Designing a minibinder for odorant binding protein 19

The target, odorant binding protein 19 of Harmonia axyridis: MKIVLVILLVASVWTGSKGYTSDEWKDFMRNLEAECQKETGVEYAKVLKAKEDESIDKSDKLLLKFVYCVSKTAGFVDDETNLNRDTMKMHLQNFGVSDDDLTKSFQVCSKKTETDIQIQVALFYECFHRYLPLKMKNN

The starting binder, 82 residues long: LTRNERLAILFHQMMGFYVGVMVGTTGQIIEAIRRIRRDGATPASRRELRELITIFRTALEQYLRAHRRWQRAVRRALADAQ

The predicted pose of the binder on its target:
Amino acid sequence: MKIVLVILLVASVWTGSKGYTSDEWKDFMRNLEAECQKETGVEYAKVLKAKEDESIDKSDKLLLKFVYCVSKTAGFVDDETNLNRDTMKMHLQNFGVSDDDLTKSFQVCSKKTETDIQIQVALFYECFHRYLPLKMKNN
Amino acid sequence: LTRNERLAILFHQMMGFYVGVMVGTTGQIIEAIRRIRRDGATPASRRELRELITIFRTALEQYLRAHRRWQRAVRRALADAQ
């Protein structure tokens, strides 16, 4: 406990006393996406097209791996391949999304319709993006 | 930069995000407790405090995960330099 508190105090001096800004998040996501692109080999054009279409081609295996890489690294998918609702809520609340909107969106979008986790994550992303009019178009 | 150096930077950025959340949430927790002491506890004020504690715990868990990944990336980056 005391060691954790000391680490928190030191780190808060490092980053200041506020959370993070939209620009800091976008910069982080750009770096994360670049790393996941290198890891999976997905073509950048495919990632851009998915963002423009707001739809993920479920037949594109490299694109599915890319979306999963980003989601897992950011902590939105846990080590047991479940959606991490608390982590998603934490980030979205940082940008002002109400708890009620988040709870409703998770109820609508968290229904399991596929056994393949990569497809399920892609479906969740598409549902969440559409159901919650964009708060963060980083994916 | 090498892959492990890029990963170290990435995980360090994540650590910063979660520290920021923990610091901000600590202030909110303190204020929520002060309101309860002043005005008495209600189902709404208990719920608010519980939610804030959950946010703090979530940020701490994610910070620790990022810190382990950061440590691993740094160790691997140093090994690559040999």
């Amino acid at each position: 406990m005391k060691i954790v508190l000391v680490i928190l105090l030191v780190a808060s001096v490092w980053t200041g006393s506020k959370g993070y800004t939209s620009d800091e998040w976008k910069d982080f996501m750009r770096n994360l996406e670049a790393e996941c692109q290198k890891e999976t080999g997905v073509e950048y054009a495919k990632v851009l097209k998915a963002k423009e279409d707001e739809s993920i081609d479920k037949s594109d295996k490299l694109l599915l791996k890319f979306v999963y890489c980003v989601s897992k690294t950011a902590g939105f998918v846990d080590d047991e391949t479940n959606l991490n609702r608390d982590t998603m809520k934490m980030h979205l609340q940082n940008f002002g999304v109400s708890d009620d909107d988040l709870t409703k969106s998770f109820q609508v979008c968290s229904k399991k319709t596929e056994t393949d986790i990569q497809i399920q994550v892609a479906l969740f992303y598409e549902c969440f993006h559409r159901y919650l009019p964009l708060k963060m178009k980083n994916n | 930069l090498t892959r492990n150096e890029r990963l170290a930077i990435l995980f360090h950025q994540m650590m910063g995000f979660y520290v920021g959340v923990m610091v901000g949430t600590t202030g909110q927790i303190i204020e929520a407790i002060r309101r309860i002491r002043r005005d008495g506890a209600t189902p709404a004020s208990r719920r608010e405090l519980r939610e804030l504690i959950t946010i703090f715990r979530t940020a701490l868990e994610q910070y620790l995960r990022a810190h382990r990944r950061w440590q691993r990336a740094v160790r691997r980056a140093l090994a690559d330099a040999q």

The site is mostly helical. Binder helix 1 lies along the target's aromatic and hydrophobic Y20, W25, F28 and L32, with its N-terminal end near the target's charged E35, K38 and E39. Helix 2 crosses target D86 and T87, and both helices touch target M90. All structures and binding effects described here are computed predictions, not measurements. Each variant is compared with the parent sequence, the best design so far, and mutations always refer to the binder.

The first variant carries L10Y, Y18N and V19F. L10 rests against target F28, N31 and L32, Y18 touches target M90 and hydrogen-bonds to H91, and V19 grazes target L8 and A11. Predicted binding is greatly reduced. No reliable bound arrangement emerges, so crowding at position 10 and loss of the ring at 18 are only possible explanations.

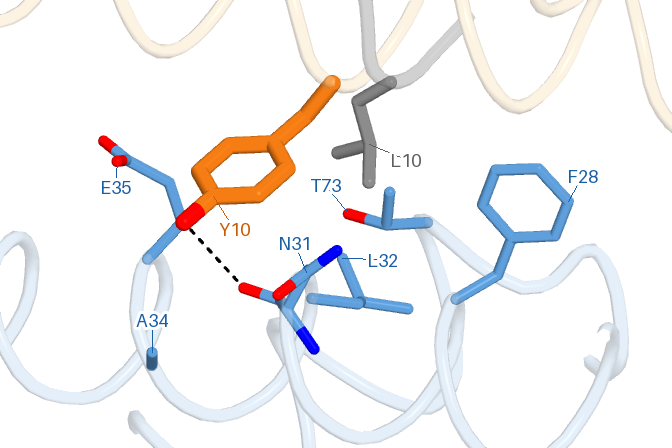
L10Y near target F28, N31 and L32, with the old side chain gray, the new one orange and target residues blue. Throughout, dashed lines are the polar contacts of just the one model drawn; the description keeps to bonds found in a majority of the models.

Next come V21I and F56Y. V21 touches target M90, while F56 has no lasting target contact. Predicted binding is essentially unchanged, and the parent sequence stays. I21 keeps target M90 and adds Y20, suggesting room for a slightly larger hydrophobic group.

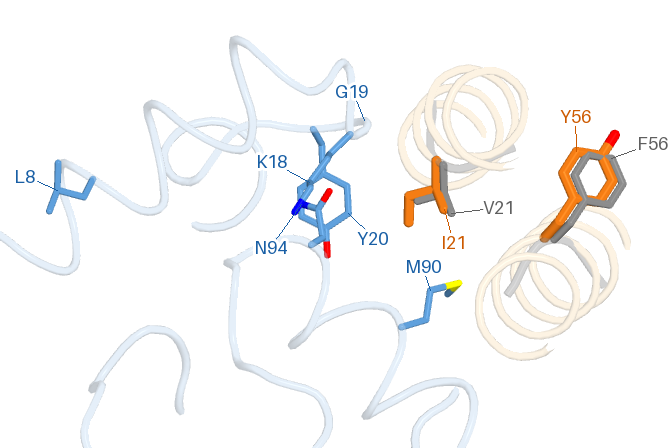
V21I and F56Y, shown with target Y20 and M90.

R6Q, L60A and Y63F follow. R6 forms a salt bridge with target E35 but sits near the like-charged K38; L60 is off the interface, and Y63 brushes target I7. Predicted affinity is about the same, and nothing is kept. Q6 hydrogen-bonds to target K38, so the new bond and relieved repulsion may offset the lost bridge.

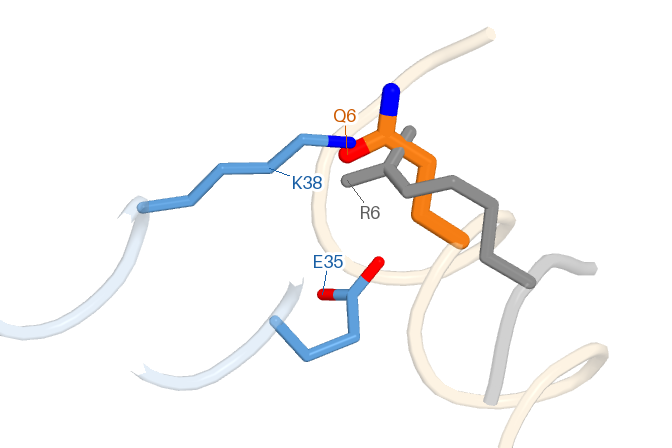
R6Q beside target E35 and K38.

L10I, Y18W and T58F alter the leucine on target F28, N31 and L32, the tyrosine on target M90 and H91, and the threonine on target D86 and M90. The result is a large predicted loss. The binder shifts, I10 leaves target F28, and W18 lacks the bond to target H91. W18 and F58 both meet target T87, where their bulk may displace the helices.

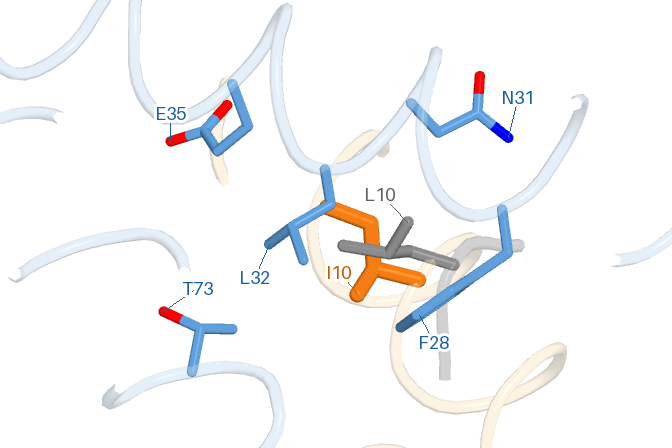
L10I among target F28, N31, L32 and E35.

F17L is paired with V19D. F17 nestles among target Y20, E24, W25 and F28, and V19 lightly touches target L8 and A11. This is a far poorer predicted binder, with no dependable placement on the target. Removing a well-surrounded ring and putting a charge beside nonpolar residues could each contribute.

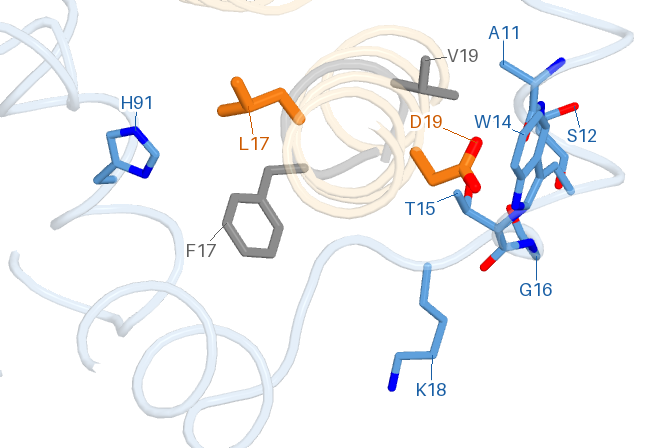
F17L and V19D overlaid on the parent's pose, with target A11, W14 and K18.

Another variant combines R3K, R6Q and F11H. R3 skims target E35 and E39, R6 pairs with target E35, and F11 skims target T73. Predicted affinity is much lower, and the model cannot place the binder with confidence. Since R6Q is tolerated in an earlier variant, suspicion falls on R3K, F11H or the combination.

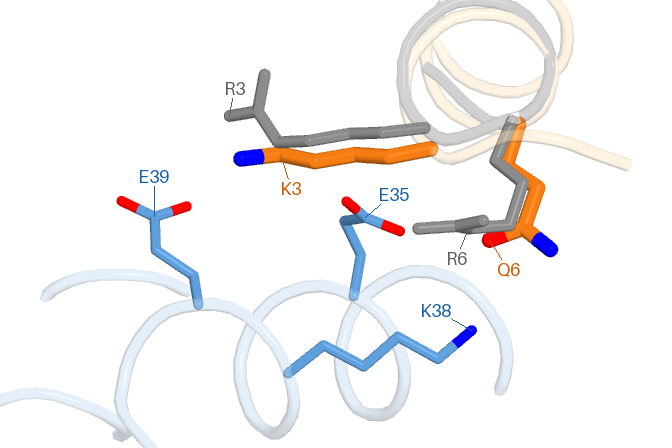
R6Q and R3K overlaid on the parent's pose, with target E35, K38 and E39.

Now consider V21R, I55K and L60I. V21 lies on target M90, I55 brushes target M90 and Q93, and L60 has no steady partner. Predicted binding is reduced. R21 keeps target M90 and adds a hydrogen bond to N94, but placing charges near the methionine may cost more than that bond returns.

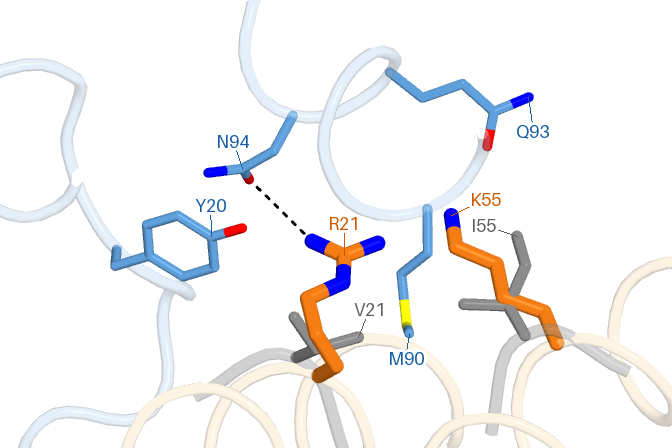
V21R and I55K near target M90, Q93 and N94.

R3A and E51L remove an arginine at the edge of target E35 and E39 and a glutamate near the like-charged target D99. The predicted loss is large, with no trustworthy complex to inspect. Relieving repulsion should help, so losing R3 is a plausible cause, though E51L cannot be cleared.

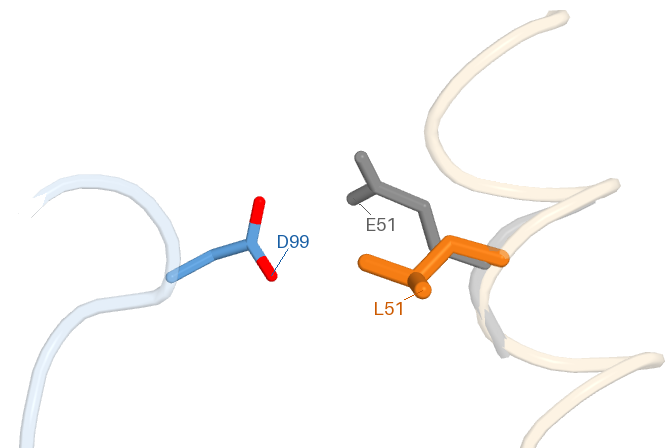
E51L overlaid on the parent's pose, with target D99.

L7K comes with I36M. L7 leans on target E35, and M36 replaces an isoleucine away from the interface. Predicted binding is improved, and this becomes the parent sequence. K7 only grazes target E35 and E39, but R3 now lies against target E39, Y18 reaches target F28, and E51 forms a salt bridge with target K89. Lysine probably suits the acidic patch better than leucine, although I36M may also contribute.

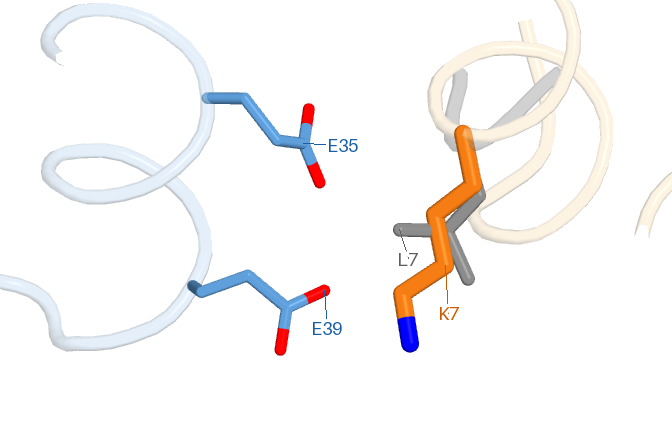
L7K near target E35 and E39, with the old binder overlaid on the new pose.

G16E and V21N are made on this background. G16 has no steady contact, while V21 touches target Y20 and M90 and shares a backbone hydrogen bond with target G19. Predicted affinity is lower. E16 finds no partner, and N21 keeps its neighbors but loses the backbone bond. As with arginine, a polar group at 21 may be a poor match for target M90.

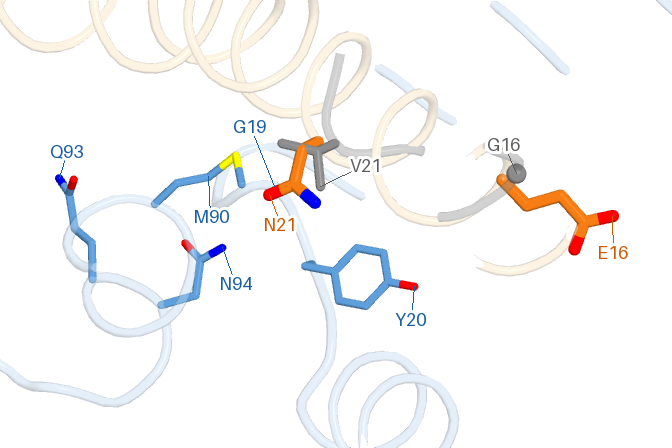
V21N and G16E with target G19, Y20 and M90.

Next are G24R, Q62L and D80E. G24 skims target G19, Q62 now sits loosely near target T87, M90 and their neighbors, and D80 is off the interface. The variant is a better predicted binder, and all three mutations enter the parent sequence. R24 hydrogen-bonds to target N94 and the backbone of Y20, while L62 settles against target T87 and M90. New polar bonds, closer nonpolar contact or both could explain the gain.

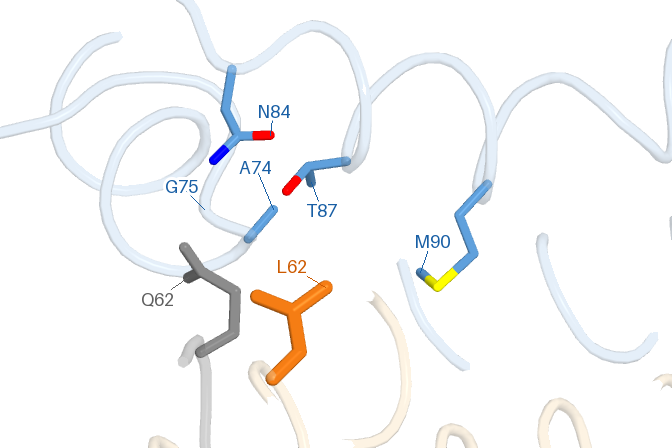
Q62L near target A74, T87 and M90.

Q13L and Y63F change a glutamine hydrogen-bonded to target N31 and a tyrosine resting on target I3. Predicted binding is reduced. L13 touches target F28 and N31 but cannot make the side-chain bond, and F63 moves to target L5. The new nonpolar contacts apparently do not replace what is lost.

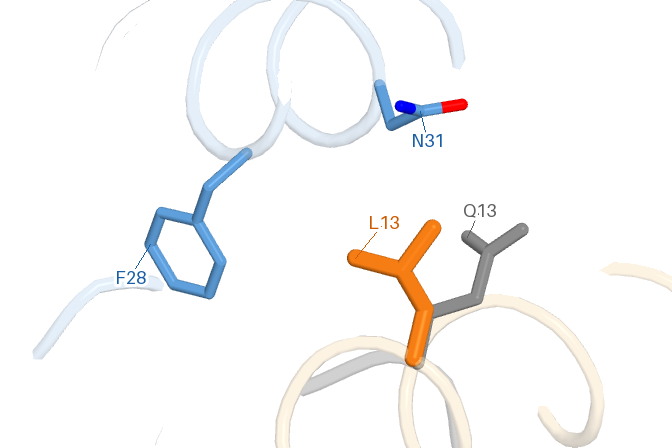
Q13L beside target F28 and N31.

M22Q, R24L and L62Q affect the methionine on target I7, the arginine linking target Y20 and N94, and the leucine on target T87 and M90. This is a poorer predicted binder. Q22 loses steady contact and L24 only brushes target Y20, whereas Q62 keeps its neighbors and hydrogen-bonds to target T87. That points toward positions 22 and 24, without separating them.

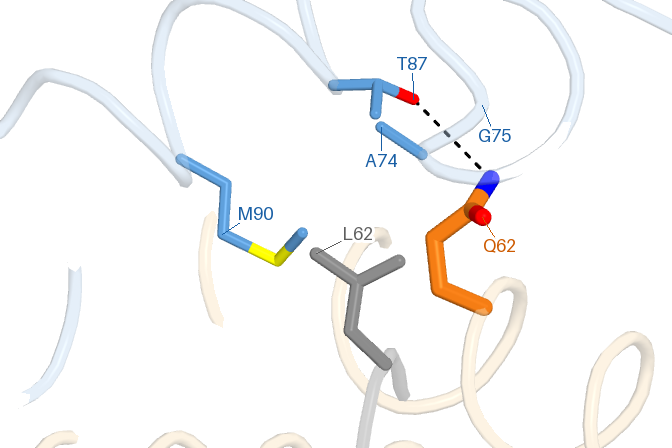
L62Q near target T87 and M90.

Take R24F, A59I and R65Q together. R24 bonds to target Y20 and N94, A59 grazes target M90, and R65 hydrogen-bonds to the backbone of target K72 and T73. Predicted affinity is much lower. F24 lies against target K18, G19 and Q93, and Q65 disengages. I59 meets target M90 while T58 and L62 lose it, so crowding may compound the loss of the arginine bonds.

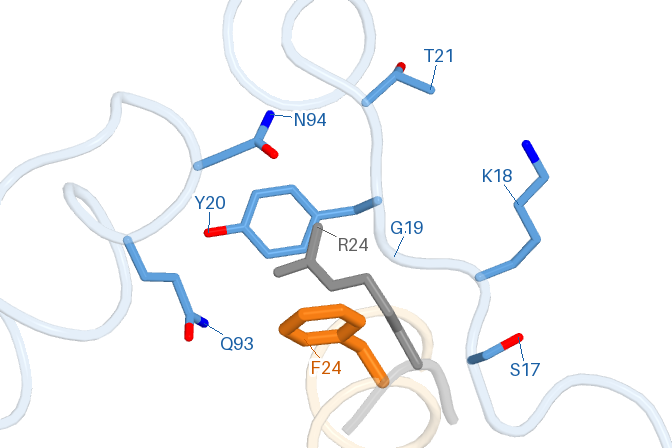
R24F among target K18, G19, Y20, Q93 and N94.

Y18Q and R65M replace the ring between target F28 and M90 and the arginine bonded to the backbone of target K72 and T73. Predicted binding is sharply reduced. The binder shifts, leaving Q18 in faint contact with target M90 and M65 with target T73. Either original residue may help hold the helices in place.

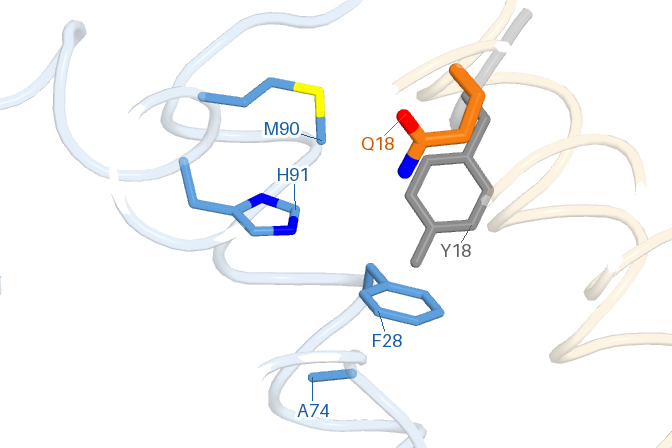
Y18Q near target F28, M90 and H91.

R6K, Y18F and L60V each keep the side chain's general character. R6 pairs with target E35, Y18 touches target F28 and M90, and L60 skims target I3. The variant is a far poorer predicted binder. K6 loses the salt bridge yet stays near the positive target K38, and F18 keeps target M90 but loses F28. Arginine's reach or tyrosine's hydroxyl may therefore matter.

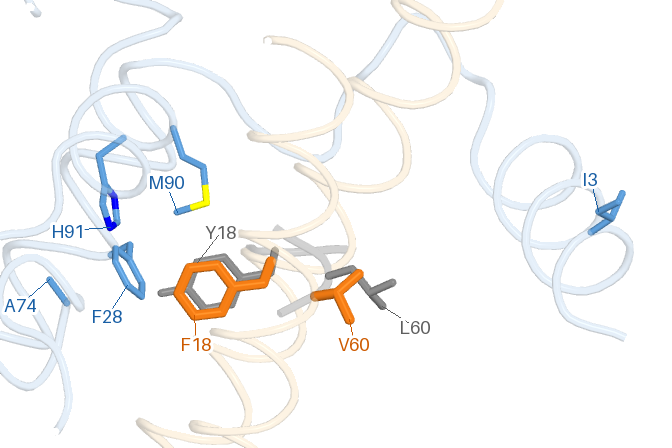
Y18F and L60V with target I3, F28 and M90.

In the pair R24F and E51R, the old R24 bonds to target Y20 and N94, and E51 forms a salt bridge with target K89 near D99. The outcome is a predicted loss. F24 rests on target Y20 without those hydrogen bonds, and R51 merely brushes target Q93, forming no bridge to D99. The missing polar interactions are the likely cost.

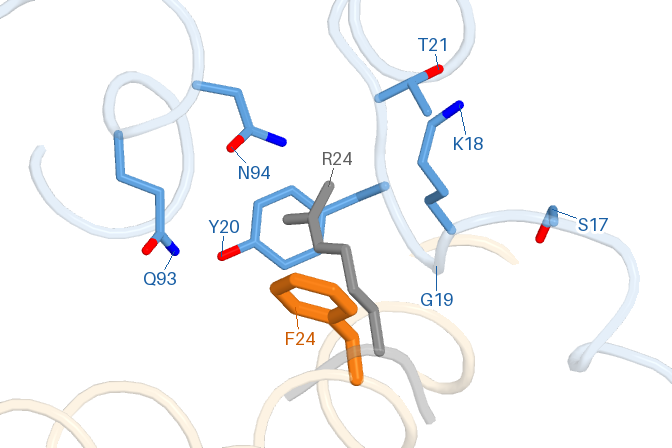
R24F near target Y20, Q93 and N94.

V23I, T58K and R65K come next. V23 grazes target A11 and W14, T58 sits on target D86 and M90, and R65 bonds to the target backbone. Predicted affinity is lower. I23 has no steady contact, K58 exchanges target M90 for T87, and K65 lies near the like-charged target K72 without the backbone bonds. Positive charge alone seems insufficient at 65.

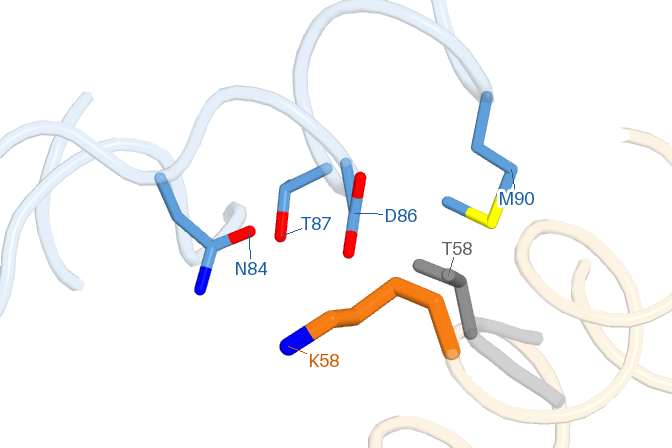
T58K beside target D86, T87 and M90.

R3L, F11I and R69K change an arginine now salt-bridged to target E39, a phenylalanine skimming target T73, and an arginine near target K72. Predicted binding is greatly reduced. L3 touches target K38 instead of E39, I11 meets target E35, and K69 bonds to target E35 and T73. Meanwhile R6 loses its bridge and L10 leaves target L32 and E35, so the new contacts appear to come at the expense of more useful ones.

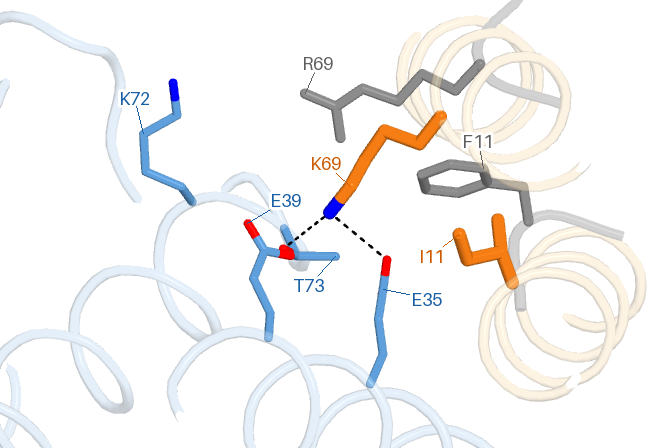
R69K and F11I with target E35, E39, K72 and T73.

The best design overall carries L7K, G24R, I36M, Q62L and D80E, and is a far better predicted binder than the start, with a confidently modelled interface.

Its sequence: LTRNERKAILFHQMMGFYVGVMVRTTGQIIEAIRRMRRDGATPASRRELRELITIFRTALELYLRAHRRWQRAVRRALAEAQ

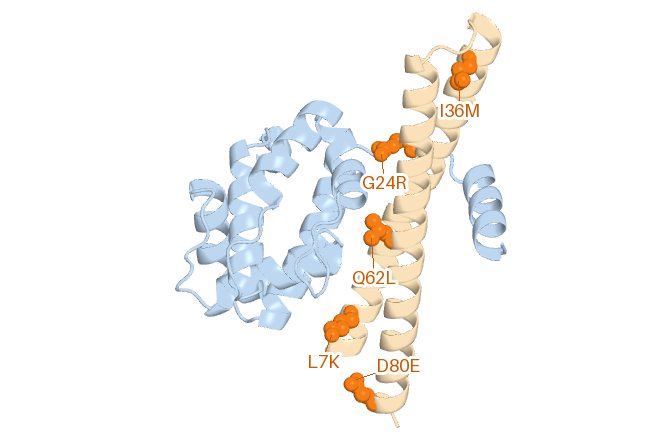
The final complex, with the target pale blue, the binder pale orange and side chains that differ from the start as orange spheres.

Because every variant combines mutations, lessons about single positions remain inferences. The predictions favor a hydrophobic center: binder L10 on target L32, M14 and F17 on target F28, and Y18 between target F28 and M90. Around target M90 they favor valine or isoleucine at binder position 21, compact T58 and A59, and leucine at 62, with binder M22 on target I7 to one side.

At the rim they favor specific polar partners. Binder R3 and R6 pair with target E39 and E35, with binder K7 nearby; Q13 bonds to target N31, and E51 pairs with target K89. Arginine at 24 reaches target N94 and the Y20 backbone, and arginine at 65 reaches the backbone of target K72 and T73. The predictions argue against replacing binder F17 or Y18, bringing new polar or bulky groups beside target M90, and exchanging the bonded arginines, even for lysine; the exception is glutamine at 6, which is tolerated in one variant.